# Mutating an antibody Fv against YckC

The target was the putative RDD family membrane protein YckC from Planococcus: MNELTKKRLKAMLIDMAVSSAVSAALEPLVKKKVKTGFVPNVIMPSVVLWGLEAAEIGLAGQTLGQKAMGIKIVTADGGKPTTAQLLKRAMHRDSLSSMSYLKDRKSFEGNGGAVFPHDRYAGTLVKKL

The starting Fv, numbered sequentially along each chain, was: VH: QVQLVQSGAEVKKPGESVKVSCKASGYTFTDYTMHWVRQAPGQGLEWMGWIYVKDGTTQYNEKFKGRVTITADKSTSTAYMELSSLRSEDTAVYYCARPSYGLRYWGQGTTVTVSS VL: DIQMTQSPSSLSASVGDRVTITCKASQNIDDRLAWYQQKPGKAPKLLISSASTLQSGVPSRFSGSGSGTDFTLTISSLQPEDFATYFCQQYYTLNPTFGQGTKVEIK

Backbone model:
Amino acid sequence: MNELTKKRLKAMLIDMAVSSAVSAALEPLVKKKVKTGFVPNVIMPSVVLWGLEAAEIGLAGQTLGQKAMGIKIVTADGGKPTTAQLLKRAMHRDSLSSMSYLKDRKSFEGNGGAVFPHDRYAGTLVKKL
Amino acid sequence: QVQLVQSGAEVKKPGESVKVSCKASGYTFTDYTMHWVRQAPGQGLEWMGWIYVKDGTTQYNEKFKGRVTITADKSTSTAYMELSSLRSEDTAVYYCARPSYGLRYWGQGTTVTVSS
Amino acid sequence: DIQMTQSPSSLSASVGDRVTITCKASQNIDDRLAWYQQKPGKAPKLLISSASTLQSGVPSRFSGSGSGTDFTLTISSLQPEDFATYFCQQYYTLNPTFGQGTKVEIK
């Protein structure tokens, strides 16, 4: 596994930990309004994860995990991705990209780990700072 | 101030290769991508590819796949574009460009003429 | 690849005229669109990024608008130095593409 892929994985783990903490803090409020466990246990964690990623990148240019690992998501011109691009990227990552990695790790990492399948789908790349 | 200075004009025959250089100054060369764009006489702009200098990641226009190679030399802050198996329709001005929310900085252009 | 189609291909205008150039993307590109000006024998110059963000040193008579698939460059009062060719470019995907260009000529 190349260095950039390791940094991307570590950043994702940090971001998942942050997202989990936020979800746990919000769970009591959601459970007061929704009586089933499906919304607070399945839907809300996904919304929190994707929403935090989009908000952090939109406001600060990086997630907390990305900042800690010295990486950044950019478009081909070096600019900031749109909210729509970030959501497309996240949905692909959390569904289809995991399957691609298990099938063929070499294809998934591509040239140096800058462009994963979810990056290609969304029109983004990850650069090392 | 950012400056991109390209190598001089080239005259080539069909079947040969050309390698155009682009020397960058005024910024941290490894922090940005470098794009290559060409323009045939009287025609529009055509994107050829880019390289992210820090890790060597490249992306190419499929039209040129197999014929174009984009590289960079960190020690001299110089990017290169090599186009092989030249044809007369490859006669064009070739530009390097560095993005900053769009392609903000451009080299002066390198004229490549392919004739028999 | 995303195809960018500019209209018109050329136009003739007088100094002081309002000029409008359009650019249509074959699919949604959000606001990831740039406009360039190019004069004969020179490299292109970036005028506008992100569909509407005017670059430093570009006169305020230039403006851009649009999102999604339909974009517009407007020159509110054409000046002698504005006679040039204008290009749009999408950078929504990892394979940026240019429009074919619009030549603005003296009437």
């Amino acid at each position: 596994m190349n260095e950039l892929t390791k940094k991307r994985l570590k950043a994702m783990l940090i971001d998942m930990a942050v997202s989990s903490a936020v979800s746990a803090a919000l769970e009591p409020l959601v459970k007061k309004k929704v009586k089933t466990g499906f919304v607070p246990n399945v839907i809300m964690p996904s919304v929190v994860l994707w929403g935090l990623e989009a908000a952090e990148i939109g406001l600060a240019g990086q997630t907390l995990g990305q900042k800690a690992m010295g990486i950044k998501i950019v478009t081909a011109d070096g600019g900031k991705p749109t909210t729509a691009q970030l959501l497309k990227r996240a949905m692909h990552r959390d569904s289809l990209s995991s399957m691609s990695y298990l099938k063929d790790r070499k294809s998934f990492e591509g040239n140096g780990g800058a462009v994963f399948p979810h990056d290609r789908y969304a029109g983004t790349l990850v650069k090392k700072l | 101030q950012v400056q991109l200075v390209q190598s001089g004009a080239e005259v080539k025959k069909p079947g040969e290769s050309v390698k155009v250089s682009c020397k960058a100054s005024g910024y941290t060369f490894t922090d940005y991508t470098m794009h290559w764009v060409r323009q045939a006489p009287g025609q529009g702009l055509e994107w050829m590819g880019w390289i992210y200098v820090k890790d060597g990641t490249t992306q190419y226009n499929e039209k040129f796949k197999g014929r174009v190679t984009i590289t960079a030399d960190k020690s001299t802050s110089t990017a290169y574009m090599e186009l092989s198996s030249l044809r007369s329709e490859d006669t064009a001005v070739y530009y390097c460009a560095r993005p900053s929310y769009g392609l903000r900085y451009w080299g002066q252009g390198t004229t490549v003429t392919v004739s028999s | 690849d995303i195809q960018m189609t500019q209209s018109p291909s050329s136009l003739s205008a007088s100094v002081g005229d309002r000029v409008t150039i359009t650019c249509k993307a074959s699919q949604n590109i959000d606001d990831r669109l740039a406009w360039y000006q190019q004069k004969p024998g020179k490299a292109p110059k970036l005028l506008i990024s992100s569909a509407s963000t005017l670059q430093s040193g570009v006169p305020s008579r230039f403006s851009g608008s649009g999102s999604g698939t339909d974009f517009t460059l407007t020159i509110s009062s054409l000046q002698p130095e504005d006679f040039a060719t204008y290009f749009c470019q999408q950078y929504y995907t990892l394979n940026p593409t240019f429009g074919q260009g619009t030549k603005v000529e003296i009437k």

All structures and binding effects here were computed, and none were measured.

## Step 1

Heavy-chain Y101I + light-chain Y92R + L94Y replaced residues that touched, respectively, target G79, Q85/K88 and V115/G123/T124. Predictions suggested this might render the binder far less potent than the parent sequence, here the starting Fv. No reliable pose emerged, so contacts could not explain the loss.

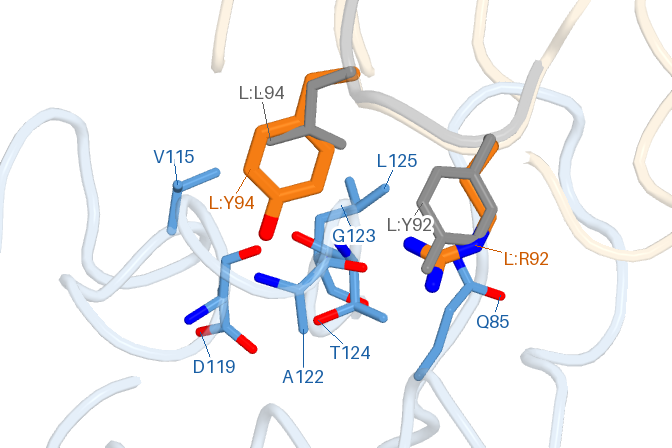
Light-chain L94Y + Y92R overlaid on the parent pose, with old side chains gray, new ones orange and target residues, including Q85, V115 and G123, blue. Here and below, any dashes link polar atoms that lie close in one sampled model; some don't hold up in repeat predictions, and the text doesn't count them.

## Step 2

Heavy-chain Y101V + light-chain L94Y changed the tyrosine against target G79 and the leucine against target V115, G123 and T124. The variant was a far worse predicted binder than the parent sequence. Its placement was uncertain, but the loss occurred even with light-chain Y92 intact.

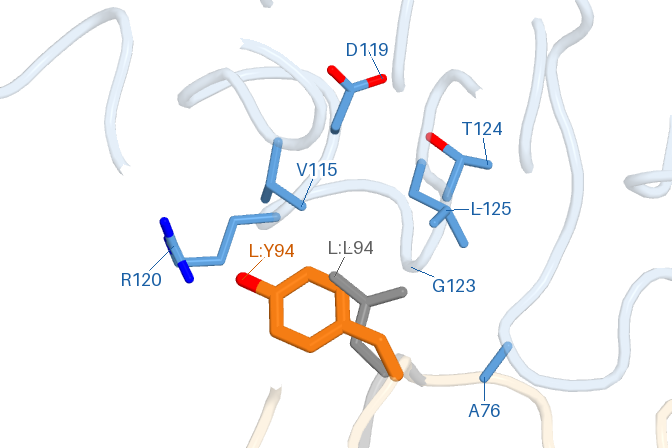
Light-chain L94Y overlaid on the parent pose near target V115, G123 and T124.

## Step 3

Heavy-chain Y101A + G102D + light-chain Y92F altered residues contacting target G79, D77 and Q85/K88, respectively. With these in, predicted affinity fell sharply. There was no dependable pose, though an aspartate beside target D77 could have been repelled.

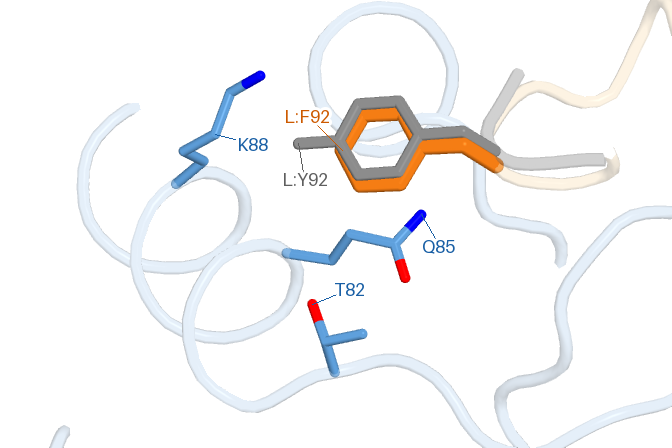
Light-chain Y92F overlaid on the parent pose near target Q85 and K88.

## Step 4

Next came heavy-chain Y52F + G102P + light-chain Y92H + L94N, at residues touching target K127/K128, D77, Q85/K88 and V115/G123/T124, respectively. The set was predicted to make the binder much less potent. The complex was unresolved; proline, lacking an amide hydrogen, may have disrupted the backbone bond to target D77.

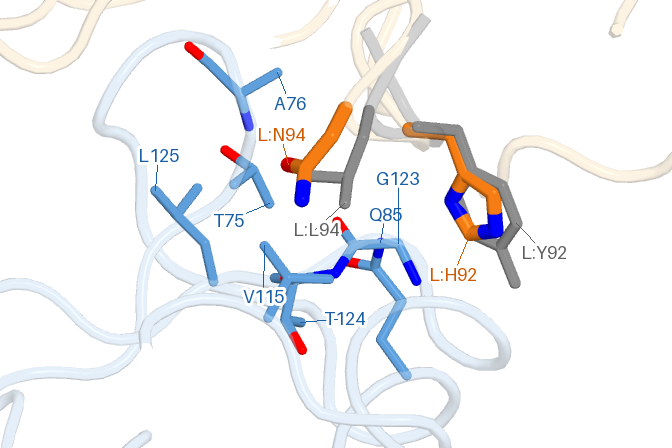
Light-chain L94N + Y92H overlaid on the parent pose near target Q85, G123 and T124.

## Step 5

Heavy-chain W50Y + Y52Q + P99Y + G102N replaced the tryptophan on target L125, the tyrosine on target K127/K128, and the proline and glycine at target D77. This variant was a much weaker modelled binder than the parent sequence. It could not be placed reliably, perhaps because larger residues crowded target D77.

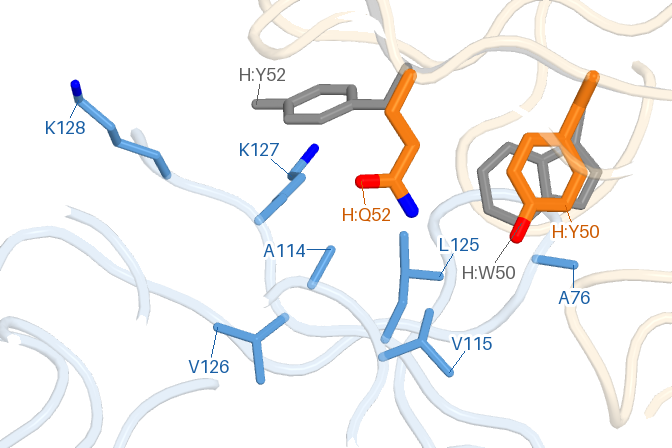
Heavy-chain Y52Q + W50Y overlaid on the parent pose near target L125, K127 and K128.

## Step 6

Heavy-chain T33I + T58K changed threonines that only grazed target A76 and N111. With the pair in, predicted affinity rose, and this became the parent sequence.

Heavy-chain I33 now packed against target A76, a nonpolar match for alanine's methyl group. Heavy-chain K58 hydrogen-bonded to target N111 through its own backbone, so its charge was not clearly involved. Either mutation could have supplied the gain.

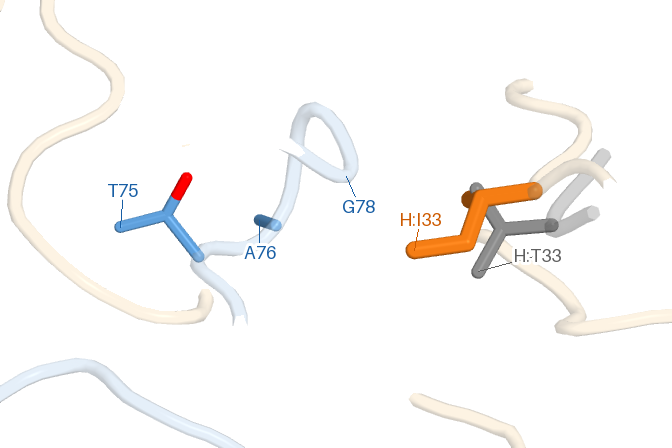
Heavy-chain T33I beside target T75, A76 and G78.

## Step 7

Heavy-chain W50M + K54Y + T57H + K58S replaced residues contacting target L125, L129, N111/A114 and N111, respectively. The predictions pointed to a far less potent binder than the parent sequence. Without a trustworthy pose, the cause stayed open.

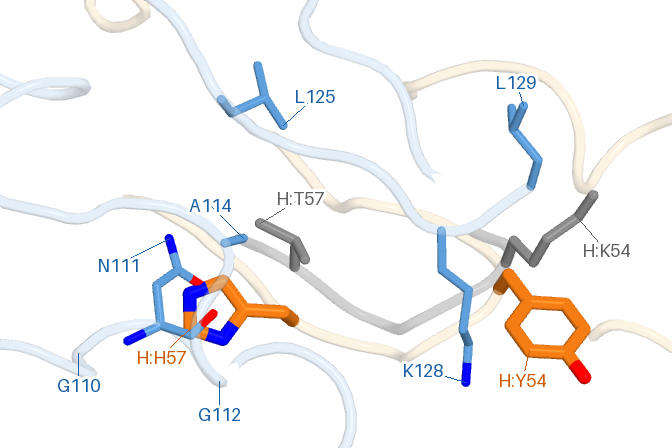
Heavy-chain K54Y + T57H overlaid on the parent pose near target N111, A114 and L129.

## Step 8

Light-chain Y92F + L94D changed the tyrosine bonded to target Q85 and K88 and the leucine against target V115 and G123 to L125. The variant was a far poorer predicted binder than the parent sequence. Its pose was uncertain, but burying a carboxylate in leucine's place would plausibly have been costly.

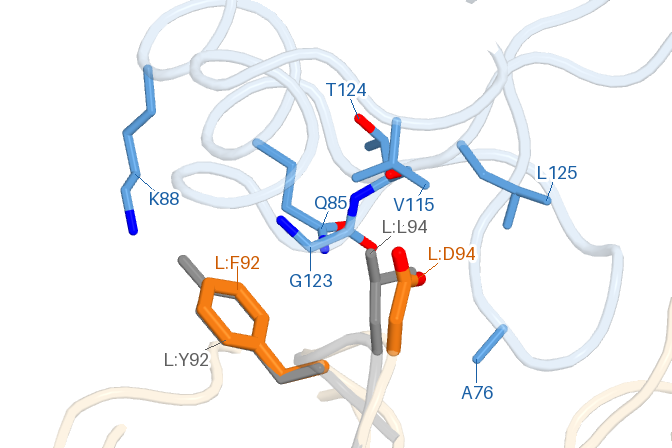
Light-chain L94D + Y92F overlaid on the parent pose near target K88, V115 and L125.

## Step 9

Heavy-chain Y52S + light-chain Y91W + L94P altered residues resting on target K127, D77 and the patch around G123, respectively. Once they went in, computed affinity dropped steeply. No convincing complex formed, leaving lost packing or a proline-distorted loop as guesses.

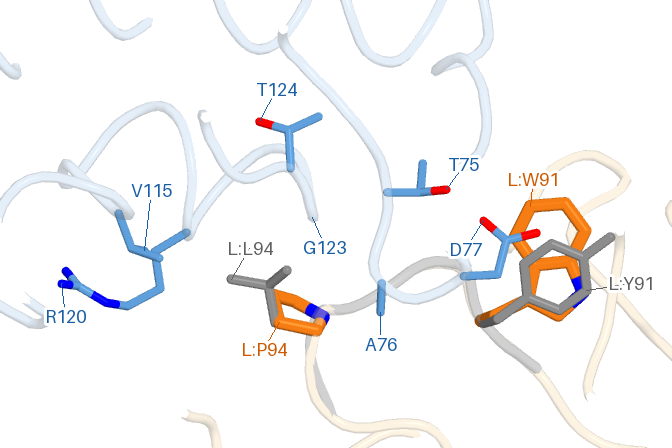
Light-chain L94P + Y91W overlaid on the parent pose near target D77, V115 and G123.

## Step 10

This step combined heavy-chain Y52L + D55Q + light-chain T93G. The tyrosine had packed against target K127 and bonded to the K128 backbone, while the aspartate only brushed target K128, and the threonine target A76 and G123. The trio was predicted to render the binder more potent, and it was carried forward.

Heavy-chain L52 kept the packing but not the hydrogen bond, while heavy-chain Q55 bonded to the backbone of target V126 and K128. Glutamine is longer than aspartate and can donate hydrogen bonds, which probably suited this strand, although no mutation was isolated. Light-chain G93 remained marginal, heavy-chain K54 stopped packing against target L129, and light-chain L94 left target V115.

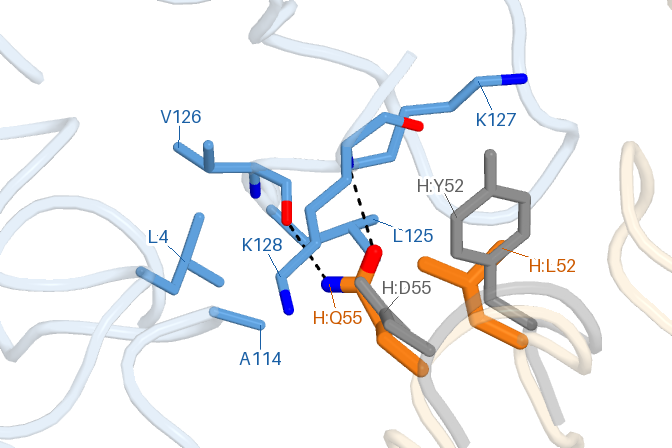
Heavy-chain D55Q + Y52L beside target V126, K127 and K128.

## Step 11

Heavy-chain Q55I + light-chain L94N replaced that strand-bonding glutamine and the leucine against target R120, G123 and T124. The variant was a far worse modelled binder than the parent sequence.

Heavy-chain I55 lost the strand bonds, and heavy-chain W50 came off target A76. Light-chain N94 still touched target G123 and bonded to the T124 backbone, while heavy-chain L52 and T57 gained contacts with target L125 and N111. These apparently could not make up for the lost bonds and leucine packing.

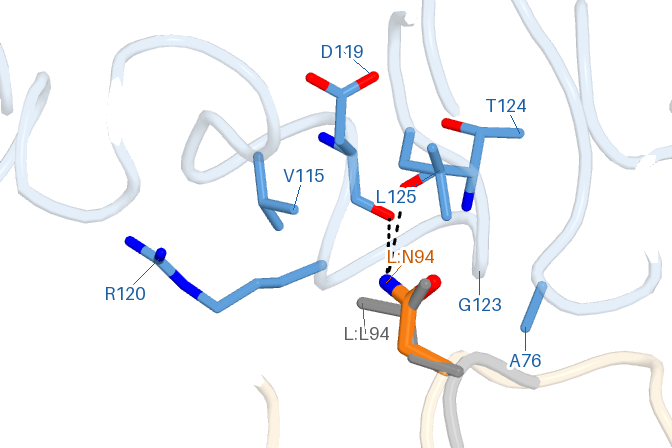
Light-chain L94N beside target R120, G123 and T124.

## Step 12

Heavy-chain L52F + P99W + light-chain D30T changed residues touching target K127, D77 and T82, respectively. With them in, predicted affinity plunged. The binder had no reliable placement; tryptophan, like the earlier tyrosine, may have been too bulky to replace the proline.

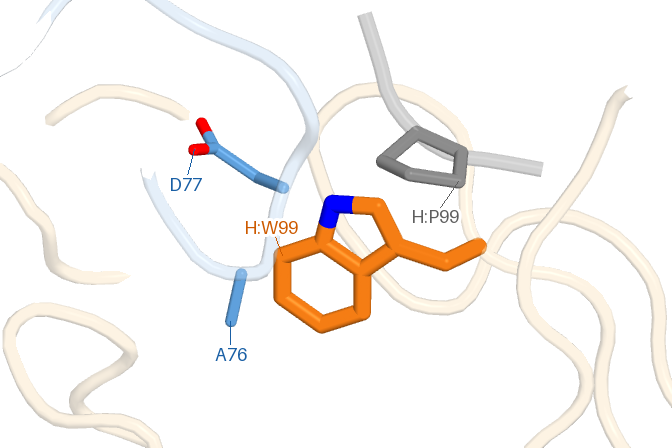
Heavy-chain P99W beside target A76 and D77.

## Step 13

Heavy-chain D31E + S100Y changed an aspartate whose backbone bonded to target K127 and a serine that skimmed target D77. The pair was expected to leave the binder about as potent as the parent sequence, which was kept. Heavy-chain E31 retained the backbone bond and Y100 found no lasting contact, so neither side chain seemed to contribute much.

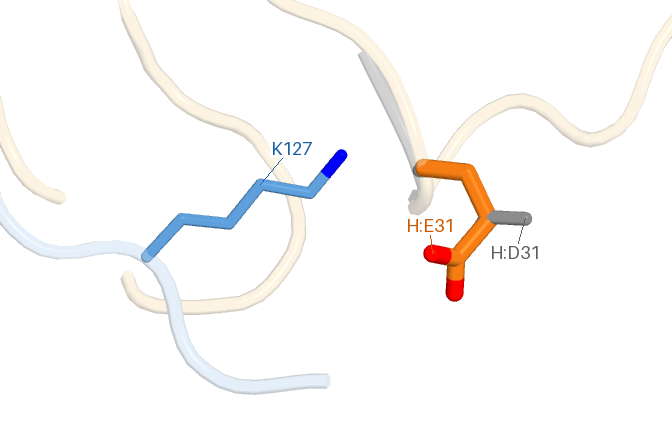
Heavy-chain D31E beside target K127.

## Step 14

Heavy-chain L52Y + K54E + T57I altered residues contacting target K127, the L129 backbone and N111/A114, respectively. The variant was a much worse predicted binder than the parent sequence.

In the heavy chain, Y52 recovered its bond to the target K128 backbone, I57 kept threonine's packing, and I33 reached target L125 as W50 left it. However, E54 made no steady contact, and Q55 lost its strand bonds. Tyrosine may have competed with glutamine for the strand, and glutamate may have been a poor partner for backbone carbonyls.

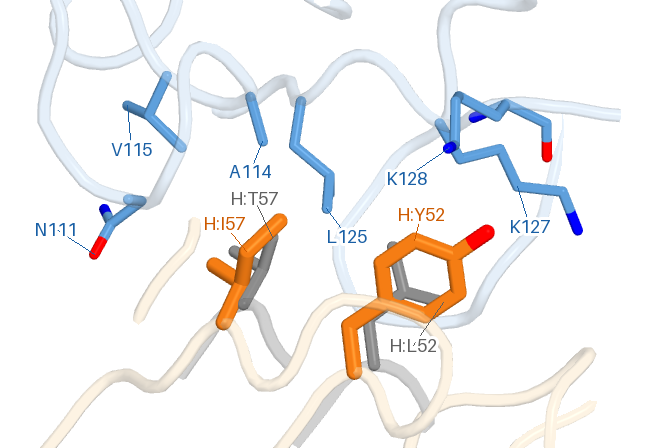
Heavy-chain T57I + L52Y beside target N111, A114, K127 and K128.

## Step 15

This step tried heavy-chain K58R + light-chain D30G + Y92I + P96L. The lysine, aspartate and tyrosine had bonded to target N111, T82 and Q85, respectively, while the proline scarcely reached target A76. With these in, predicted affinity rose, giving a new parent sequence.

Heavy-chain R58 and light-chain I92 preserved their predecessors' contacts, light-chain L96 stayed peripheral, and light-chain G30 lost target T82. Heavy-chain G102 regained its backbone bond to target D77. A subtle reseating may have helped, but contacts at the mutated positions did not explain the gain.

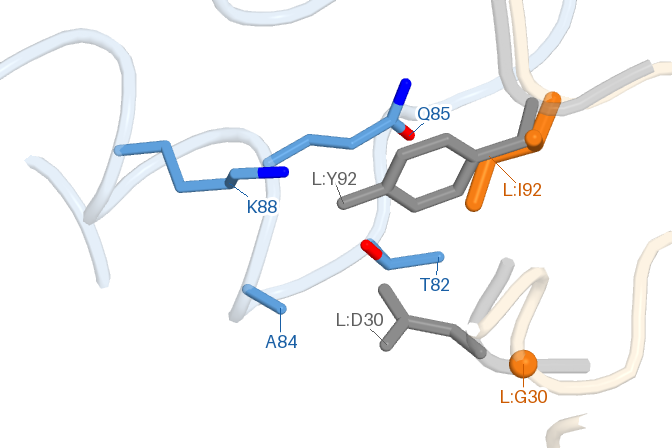
Light-chain Y92I + D30G beside target T82, Q85 and K88.

## Step 16

Heavy-chain S100G + light-chain I92K + G93P changed the isoleucine holding target Q85, plus residues grazing target D77 and A76/G123. The set was predicted to make the binder far less potent than the parent sequence.

Light-chain K92 lost target Q85 and sat near target K88, suggesting charge repulsion, which would also fit the arginine in step 1. The other mutated residues stayed marginal. Heavy-chain Y101 lost its backbone bond to target D77, and new contacts with target G79, N111 and V115 evidently did not compensate.

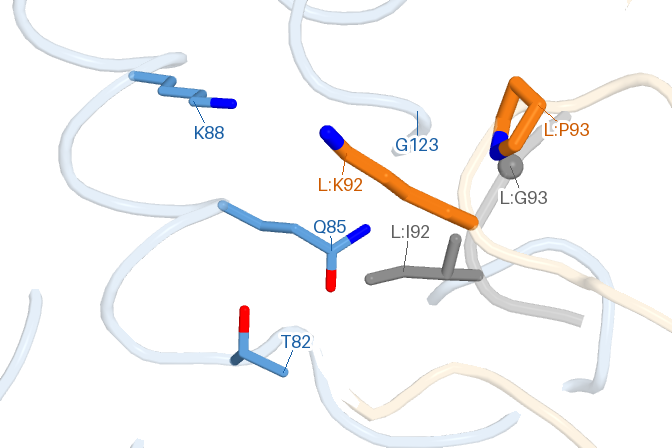
Light-chain I92K + G93P beside target Q85, K88 and G123.

## Step 17

Heavy-chain L52K + G102R + light-chain L94Y replaced residues contacting target K127, D77 and G123 to L125, respectively. The variant was a far weaker computed binder than the parent sequence. No credible pose emerged, so repulsion from target K127 and crowding by larger side chains remained speculation.

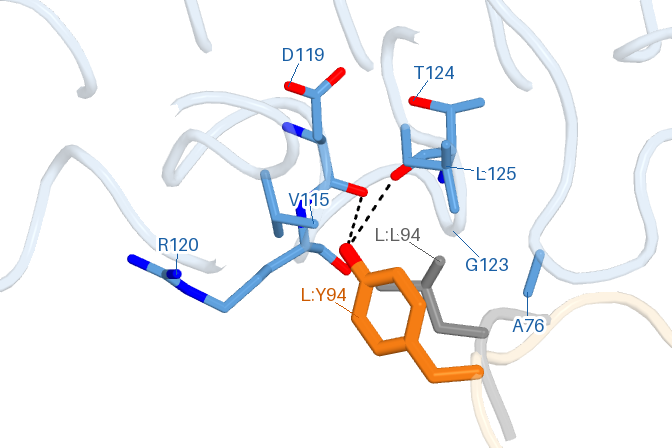
Light-chain L94Y beside target G123, T124 and L125.

## What the predictions favored

The best design came from step 15 and was predicted to bind far better than the starting Fv. It carried heavy-chain T33I + Y52L + D55Q + T58R and light-chain D30G + Y92I + T93G + P96L.

Its sequence was: VH: QVQLVQSGAEVKKPGESVKVSCKASGYTFTDYIMHWVRQAPGQGLEWMGWILVKQGTRQYNEKFKGRVTITADKSTSTAYMELSSLRSEDTAVYYCARPSYGLRYWGQGTTVTVSS VL: DIQMTQSPSSLSASVGDRVTITCKASQNIGDRLAWYQQKPGKAPKLLISSASTLQSGVPSRFSGSGSGTDFTLTISSLQPEDFATYFCQQYIGLNLTFGQGTKVEIK

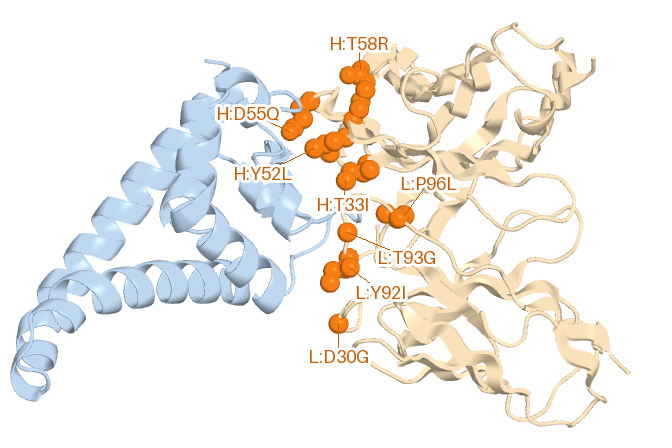
The final complex, with the target pale blue, the binder pale orange and side chains that differ from the start as orange spheres.

The predictions favored nonpolar packing combined with backbone hydrogen bonds. In the heavy chain, that meant I33 and W50 against target A76, W50 also on target L125, L52 on target K127, and polar H35, K54 and Q55 reaching the target backbone. Around target D77, they favored compact heavy-chain P99 and G102 alongside aromatic light-chain Y91. Elsewhere in the light chain, they favored uncharged I92 at target Q85 and L94 against target G123 to L125.

Because mutations came in groups, the warnings are inferences. The predictions argued against bulk at heavy-chain 99, replacing heavy-chain W50 or G102, losing the strand bonds of heavy-chain Q55, and placing positive charge near target K88. Every variant that replaced light-chain L94, whether with an aromatic, polar, acidic or proline residue, was predicted to bind far worse.